User: The target is ribosome hibernation promoting factor from Ferrovibrio, possibly a single domain of it: MKILTSGQQLDLGDSLRAYVEEHLTAAVSKYMDNAIEANVVFRLDGSMYHCQCTVHIGAGISMQAAAEGNDIYVSFDQALDKLAKQVRRDKRKRRNHHQRPTETGDAA

The starting nanobody is: QVQLQESGGGLVQAGGSLRLSCAASGSIFSNDPMGWYRQAPGKQREFVAISRGGTIRYAGSVKGRFTISRDNAKNTVYLQMNSLEPEDTAVYYCNVFKGINDYWGQGTQVTVSA

Folding the sequences together gives this model.
Amino acid sequence: MKILTSGQQLDLGDSLRAYVEEHLTAAVSKYMDNAIEANVVFRLDGSMYHCQCTVHIGAGISMQAAAEGNDIYVSFDQALDKLAKQVRRDKRKRRNHHQRPTETGDAA
Amino acid sequence: QVQLQESGGGLVQAGGSLRLSCAASGSIFSNDPMGWYRQAPGKQREFVAISRGGTIRYAGSVKGRFTISRDNAKNTVYLQMNSLEPEDTAVYYCNVFKGINDYWGQGTQVTVSA
């Protein structure tokens, strides 16, 4: 899965980008084997950071979640938690209607 | 302005342990993230562990084997690495995230032999 992390009028550092890569990949790969691309966008709105995560999967389907926090890491962590819940629900529905046996496992 | 100095790297056999230290100079607050990242040859730098305002998180590949700790009075962060594996071989970098700026140390080499 390709992950694009950007800031809207906000320069992001390499530490945050690596943090996002690790945790978004882990959350998505546990439940989805066909994710193509994810976009994570940060902005600062007043004193609050806003994070929006969008994951694109096969067949033109996407999932997205957003959250705010006074800490940029909190904004991402909260958005990721919401996204992981949606991914989990969607996997259950697909498993019931269409079997997708492929999984990525816990490989490095 | 923050300056970071890592220490504690070296050569160790698989199954062994190392403890990394990173001292920061300058003004660091307890809720400024401090953490460890690593880069193996030919790979991008990856997240290892972070301490942020009492919250600790680990990369999945090191969880249960590595422990981050932090001494805010000394502006120092530690990484205890147990049960080391050859795939843990990398240059380990200390990081402080202050405001929206990254500060990095020069890195310390960790080599784990089979």

Where does it sit?

Advisor: It covers a mostly helical site, spanning target Asp14 to His23 and Ile72 to Asp77, plus adjoining loops. The nanobody uses framework residues as well as its CDR loops. Numbering is sequential along each chain and follows no antibody scheme. All structures and binding effects here are model predictions, not experimental findings.

User: What does R57Y do in the binder's CDR2?

Advisor: It is predicted to bind far more weakly than the start. Arg57 lies against target Tyr19 and forms a salt bridge with target Asp77. Tyrosine replaces that flexible, positive side chain with a neutral ring, and the variant has no reliable placement.

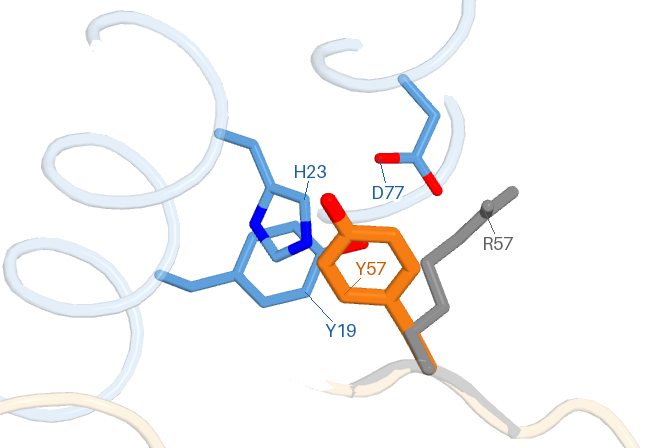
R57Y overlaid on the earlier pose, with the old side chain gray, the new one orange, and target Tyr19, His23 and Asp77 blue. In every panel, a dashed line is a polar contact in that particular model; the text follows the consensus of the predictions, so the two can differ.

User: What about Y58L+N95S, in CDR2 and CDR3?

Advisor: The pair scores far below the start. Tyr58 only grazes target His23, as Asn95 does target Ser15, yet the variant cannot be placed with confidence. Such light contacts don't explain the loss, and neither mutation is tested alone.

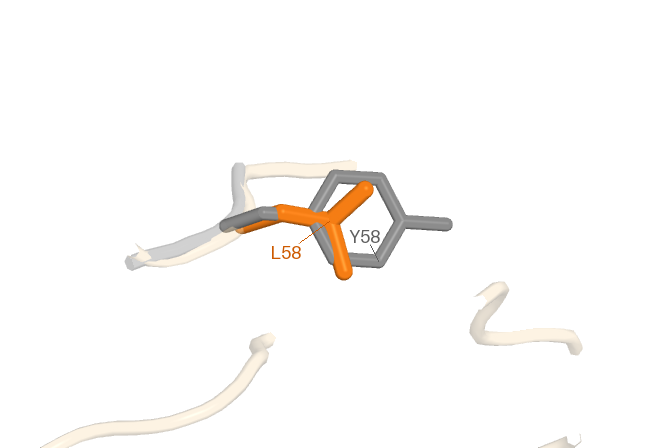
Y58L overlaid on the earlier pose, with no target residue near enough to draw.

User: And N95Y?

Advisor: This is a large predicted loss. Asn95 sits just within reach of target Ser15, and tyrosine leaves the binding geometry uncertain. The ring may be too bulky for this spot.

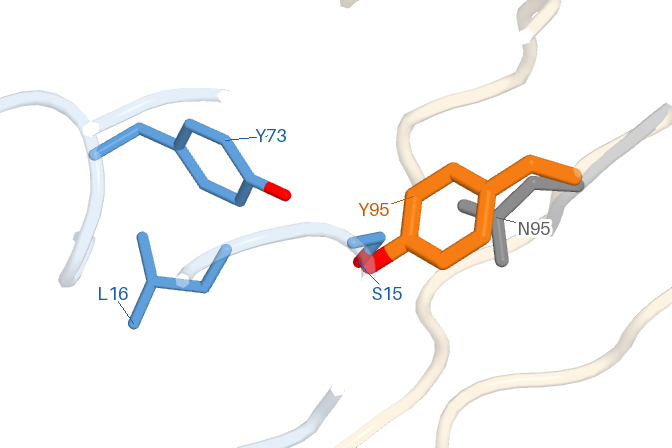
N95Y overlaid on the earlier pose, beside target Ser15, Leu16 and Tyr73.

User: How does A59F fare in CDR2?

Advisor: The modelled interface deteriorates sharply. Ala59 rests its methyl group on target Glu22, whereas phenylalanine yields no dependable complex. A big hydrophobic ring probably fits poorly beside that acidic side chain.

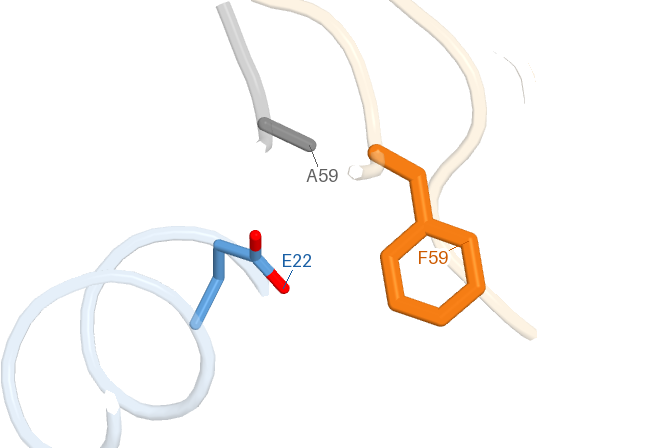
A59F beside target Glu22.

User: What happens with P33F in CDR1?

Advisor: Predicted affinity is much lower than at the start. Pro33 lies against target Tyr73. Phenylalanine could in principle stack on that ring, but no convincing arrangement emerges, suggesting there is too little room.

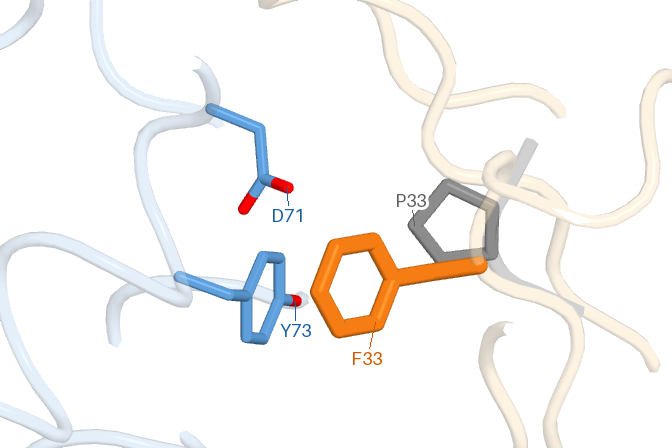
P33F beside target Asp71 and Tyr73.

User: And F29L, in the same loop?

Advisor: It scores about level with the start. Neither side chain keeps a consistent contact with the target, which fits the lack of change. The starting nanobody remains the best design so far.

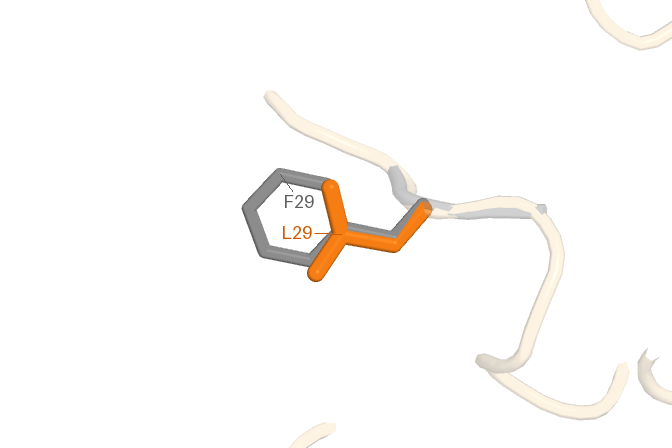
F29L, with the old binder overlaid on the new pose and no target residue near enough to draw.

User: What does P33G do?

Advisor: It is predicted to bind far more tightly, and Gly33 is carried forward. Proline's contact with target Tyr73 disappears and glycine makes no lasting one, so direct contacts don't explain the gain. Given the phenylalanine result, removing bulk or freeing the backbone may help neighbouring residues settle around Tyr73.

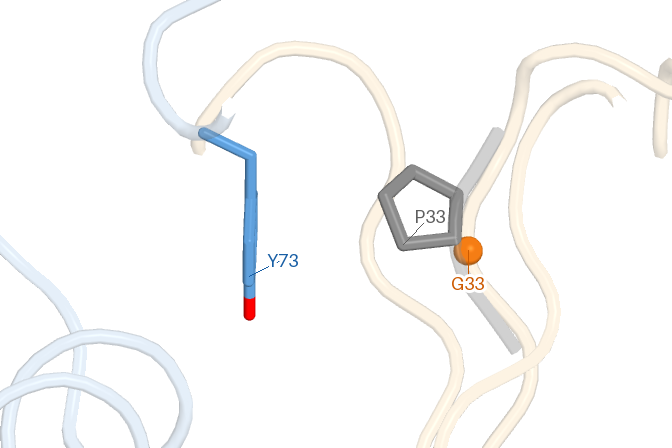
P33G beside target Tyr73.

User: With Gly33 in place, what about R52V in CDR2?

Advisor: It scores far below the best design so far. Arg52 pairs with target Asp71 and leans on target Tyr73, while the short, branched valine holds neither. Binder Phe47 also loses target Ala18. New contacts from binder Arg57 to target Tyr19 and binder Ile100 to target Asp11 apparently cannot compensate.

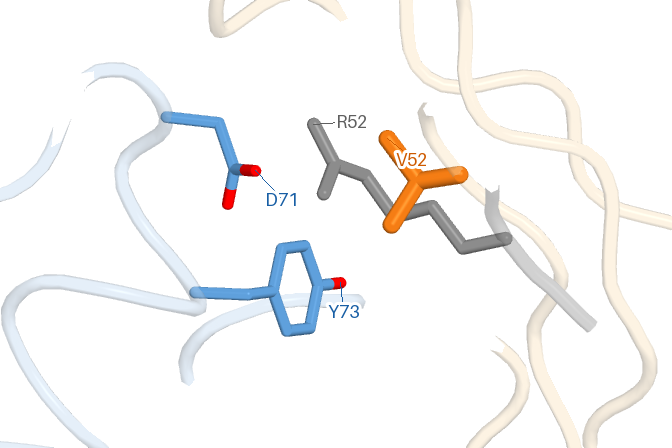
R52V beside target Asp71 and Tyr73.

User: How about Y58F+F97H, in CDR2 and CDR3?

Advisor: Predicted affinity is lower. Position 58 still just brushes target His23. Phe97 touches target Ile72 and Tyr73, but the smaller, more polar histidine keeps only Tyr73. Binder Arg57 gains contacts, while losses elsewhere include binder Arg52's salt bridge to target Asp71. Poorer hydrophobic packing is a plausible cause, though the trial doesn't separate the mutations.

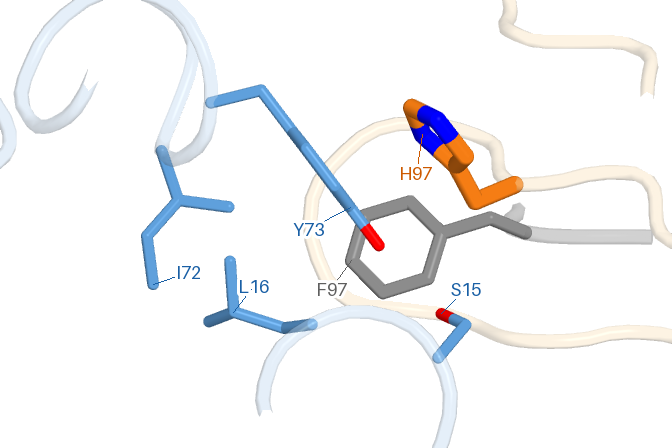
F97H among target Ser15, Leu16, Ile72 and Tyr73.

User: What comes of R57I?

Advisor: The predicted loss is large. In the Gly33 design, Arg57 rests on target Tyr19 without a steady salt bridge to Asp77. Even so, isoleucine gives no trustworthy placement, which suggests that hydrophobic surface alone is insufficient here.

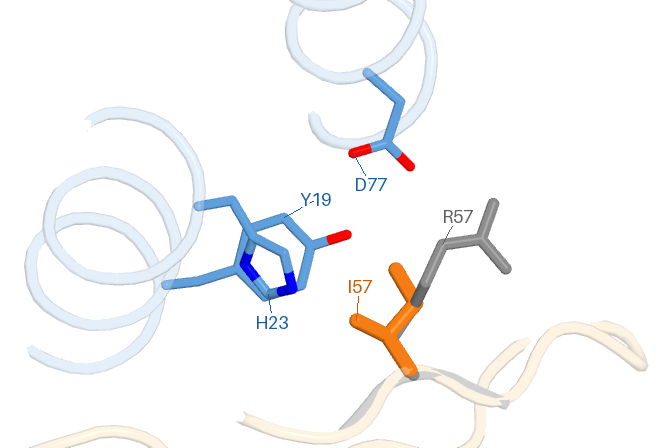
R57I overlaid on the earlier pose, near target Tyr19, His23 and Asp77.

User: And I50R+F97L, in CDR2 and CDR3?

Advisor: This variant is predicted to bind much more weakly. Ile50 and Phe97 both meet target Tyr73, and Phe97 also reaches target Ile72. The new complex is too uncertain to read. Burying a charge, losing an aromatic ring, or both could be responsible.

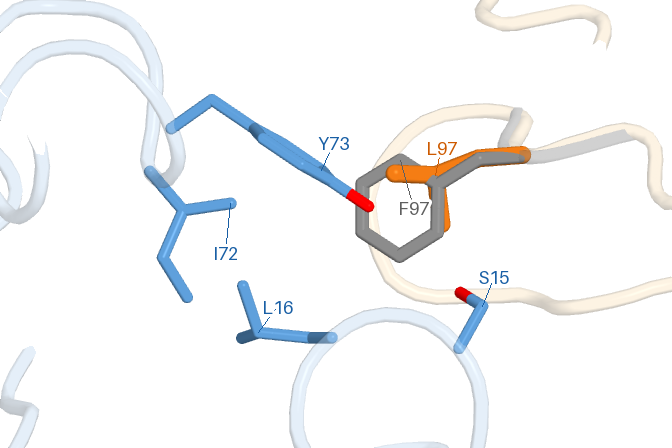
F97L overlaid on the earlier pose, near target Ser15, Leu16, Ile72 and Tyr73.

User: What does R52L do?

Advisor: Predicted affinity is essentially unchanged, and Arg52 stays. Leucine gives up the salt bridge but still touches target Asp71 and Tyr73. Binder Tyr37 gains a hydrogen bond to target Tyr73, and binder Arg57 gains one to target Tyr19. The contrast with valine suggests that reaching Asp71 and Tyr73 matters more than charge.

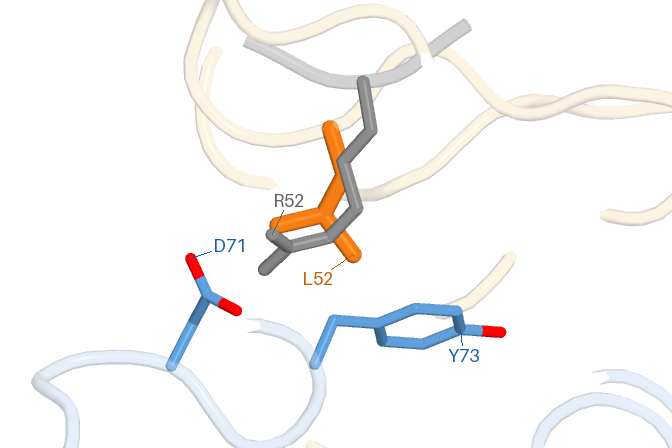
R52L beside target Asp71 and Tyr73.

User: How does I50F compare?

Advisor: It scores about the same and is not kept. Ile50 contacts target Tyr73, and phenylalanine reaches target Tyr19 as well. The position seems to accept a larger hydrophobic group without benefiting from it.

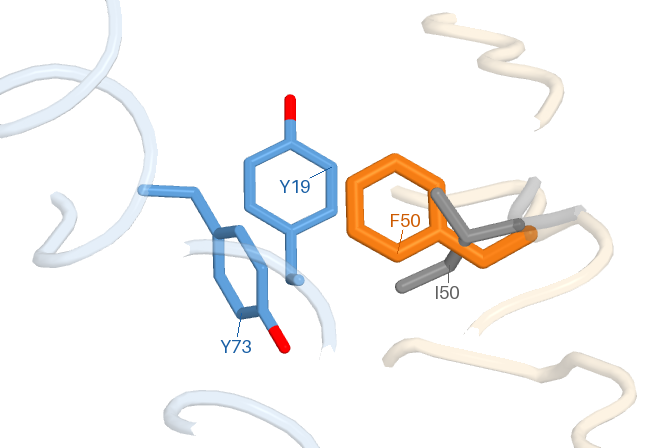
I50F beside target Tyr19 and Tyr73.

User: What about Y58H+A59P in CDR2?

Advisor: The modelled interface deteriorates badly. Beforehand, Tyr58 skims target His23 and Ala59 meets target Glu22; afterwards, the binder's position is unresolved. Proline might distort the backbone where binder Gly60 hydrogen-bonds to Glu22, but histidine could also contribute.

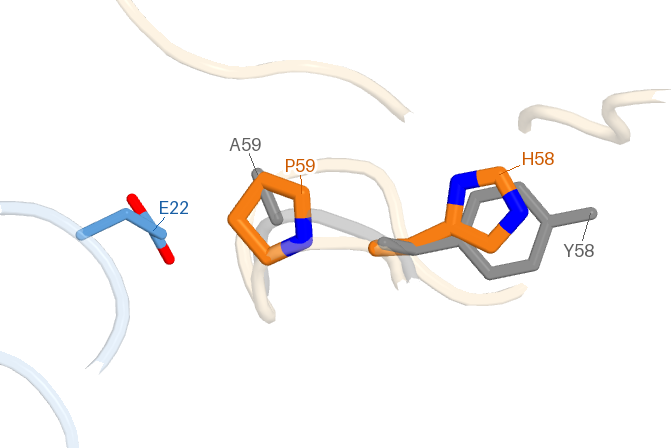
Y58H+A59P overlaid on the earlier pose, near target Glu22.

User: And R52K+D102V, in CDR2 and CDR3?

Advisor: Together they bring a large predicted loss, with no reliable complex. Arg52 engages target Asp71 and Tyr73. Asp102 hydrogen-bonds to the backbone of target Asp14 and Ser15, and to the Ser15 side chain. A carboxylate suits the exposed amide groups at the start of a helix, and valine cannot imitate it. That is a likely cause, although lysine's share is unknown.

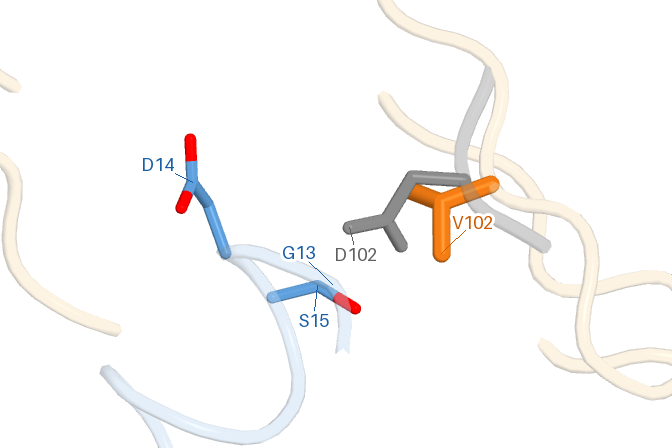
D102V overlaid on the earlier pose, near target Gly13, Asp14 and Ser15.

User: What happens with R57F?

Advisor: It scores far below the best design so far. Arginine's contact with target Tyr19 gives way to an uncertain binding mode. As with tyrosine, a neutral ring appears to be a poor substitute for a flexible, positive chain.

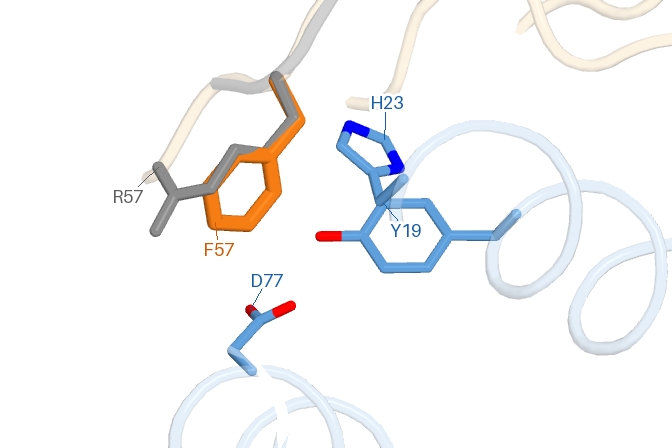
R57F overlaid on the earlier pose, near target Tyr19, His23 and Asp77.

User: How does R57W+Y58F fare?

Advisor: Predicted affinity is much lower. Arg57 lies on target Tyr19 and Tyr58 scarcely reaches target His23, but their replacements cannot be located with confidence. Earlier trials at 57 make tryptophan the likelier cause, without isolating it.

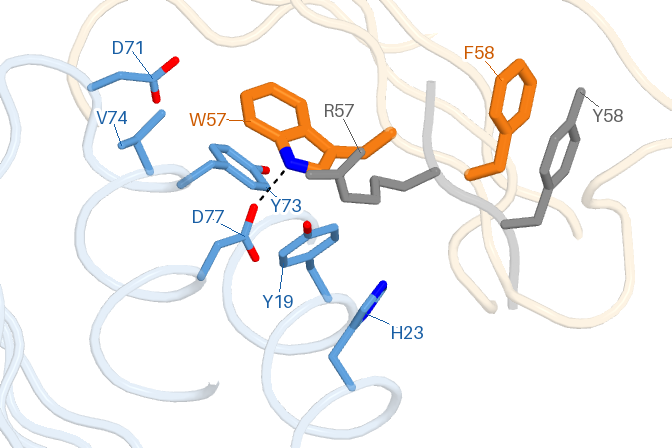
R57W+Y58F near target Tyr19, His23, Tyr73 and Asp77.

User: What about I28V+R57K, in CDR1 and CDR2?

Advisor: The modelled interface improves, and both mutations are carried forward. Position 28 has no persistent target contact either way. Lys57 keeps arginine's contact with target Tyr19 and its positive charge, which may suit the nearby target Asp77. Binder Asp102 stops touching target Gly13. These contacts don't explain the gain, and neither mutation can be credited alone.

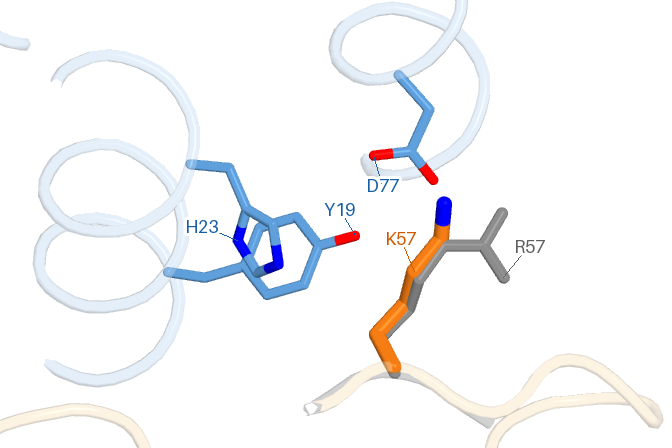
R57K near target Tyr19, His23 and Asp77.

User: On that design, what does R52F+F97Y do?

Advisor: It is predicted to bind far more weakly. Phe52 keeps contact with target Tyr73 but loses arginine's salt bridge to target Asp71 and, unlike leucine, doesn't touch that residue. Tyr97 retains phenylalanine's contacts with target Ile72 and Tyr73, while binder Ile100 loses Ile72. Either the ring at 52 or the added hydroxyl at 97 could disturb the fit.

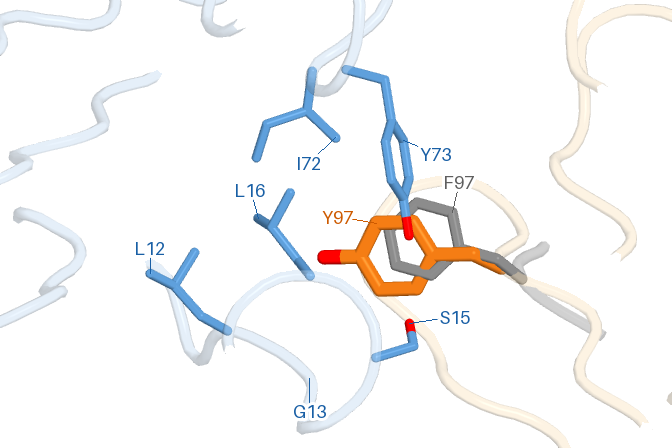
F97Y among target Ser15, Leu16, Ile72 and Tyr73.

User: Which design is best overall?

Advisor: The one carrying I28V+P33G+R57K, which scores far above the start and has a confidently modelled interface: QVQLQESGGGLVQAGGSLRLSCAASGSVFSNDGMGWYRQAPGKQREFVAISRGGTIKYAGSVKGRFTISRDNAKNTVYLQMNSLEPEDTAVYYCNVFKGINDYWGQGTQVTVSA

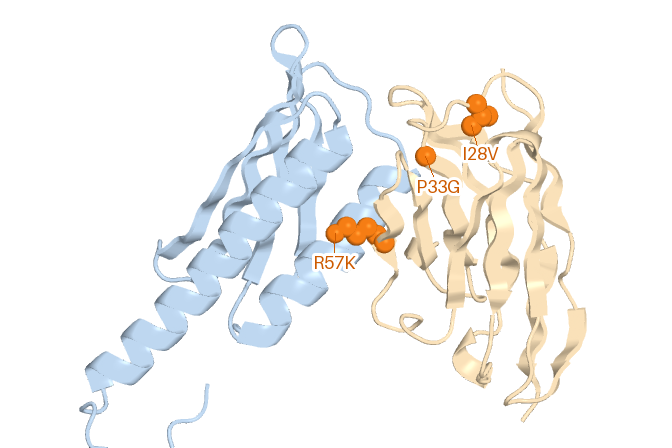
The final complex, with the target pale blue, the binder pale orange and the I28V+P33G+R57K positions as orange spheres.

User: What does this target want from a binder?

Advisor: The predictions favor hydrophobic cover for target Tyr19, Ile72 and Tyr73, supplied by binder Ile50, Phe97 and Ile100. Phenylalanine is also tolerated at 50. Every variant that replaces Phe97 scores lower, though each carries another mutation.

Along the target helix beginning at Asp14, the binder's framework aromatics Tyr37, Phe47 and Trp104 provide packing, although no trial varies them. Binder Asp102 hydrogen-bonds to the start of that helix, while the small Ala59 and the Gly60 backbone meet target Glu22.

At binder position 57, the predictions favor a long, flexible, positive side chain, lysine or arginine, over aromatic or branched ones. At 52 they favor one that reaches both target Asp71 and Tyr73, as arginine and leucine do and valine does not. Glycine at 33 gives the clearest predicted gain from a single mutation, and the predictions argue against bulky rings at 33, 59 and 95.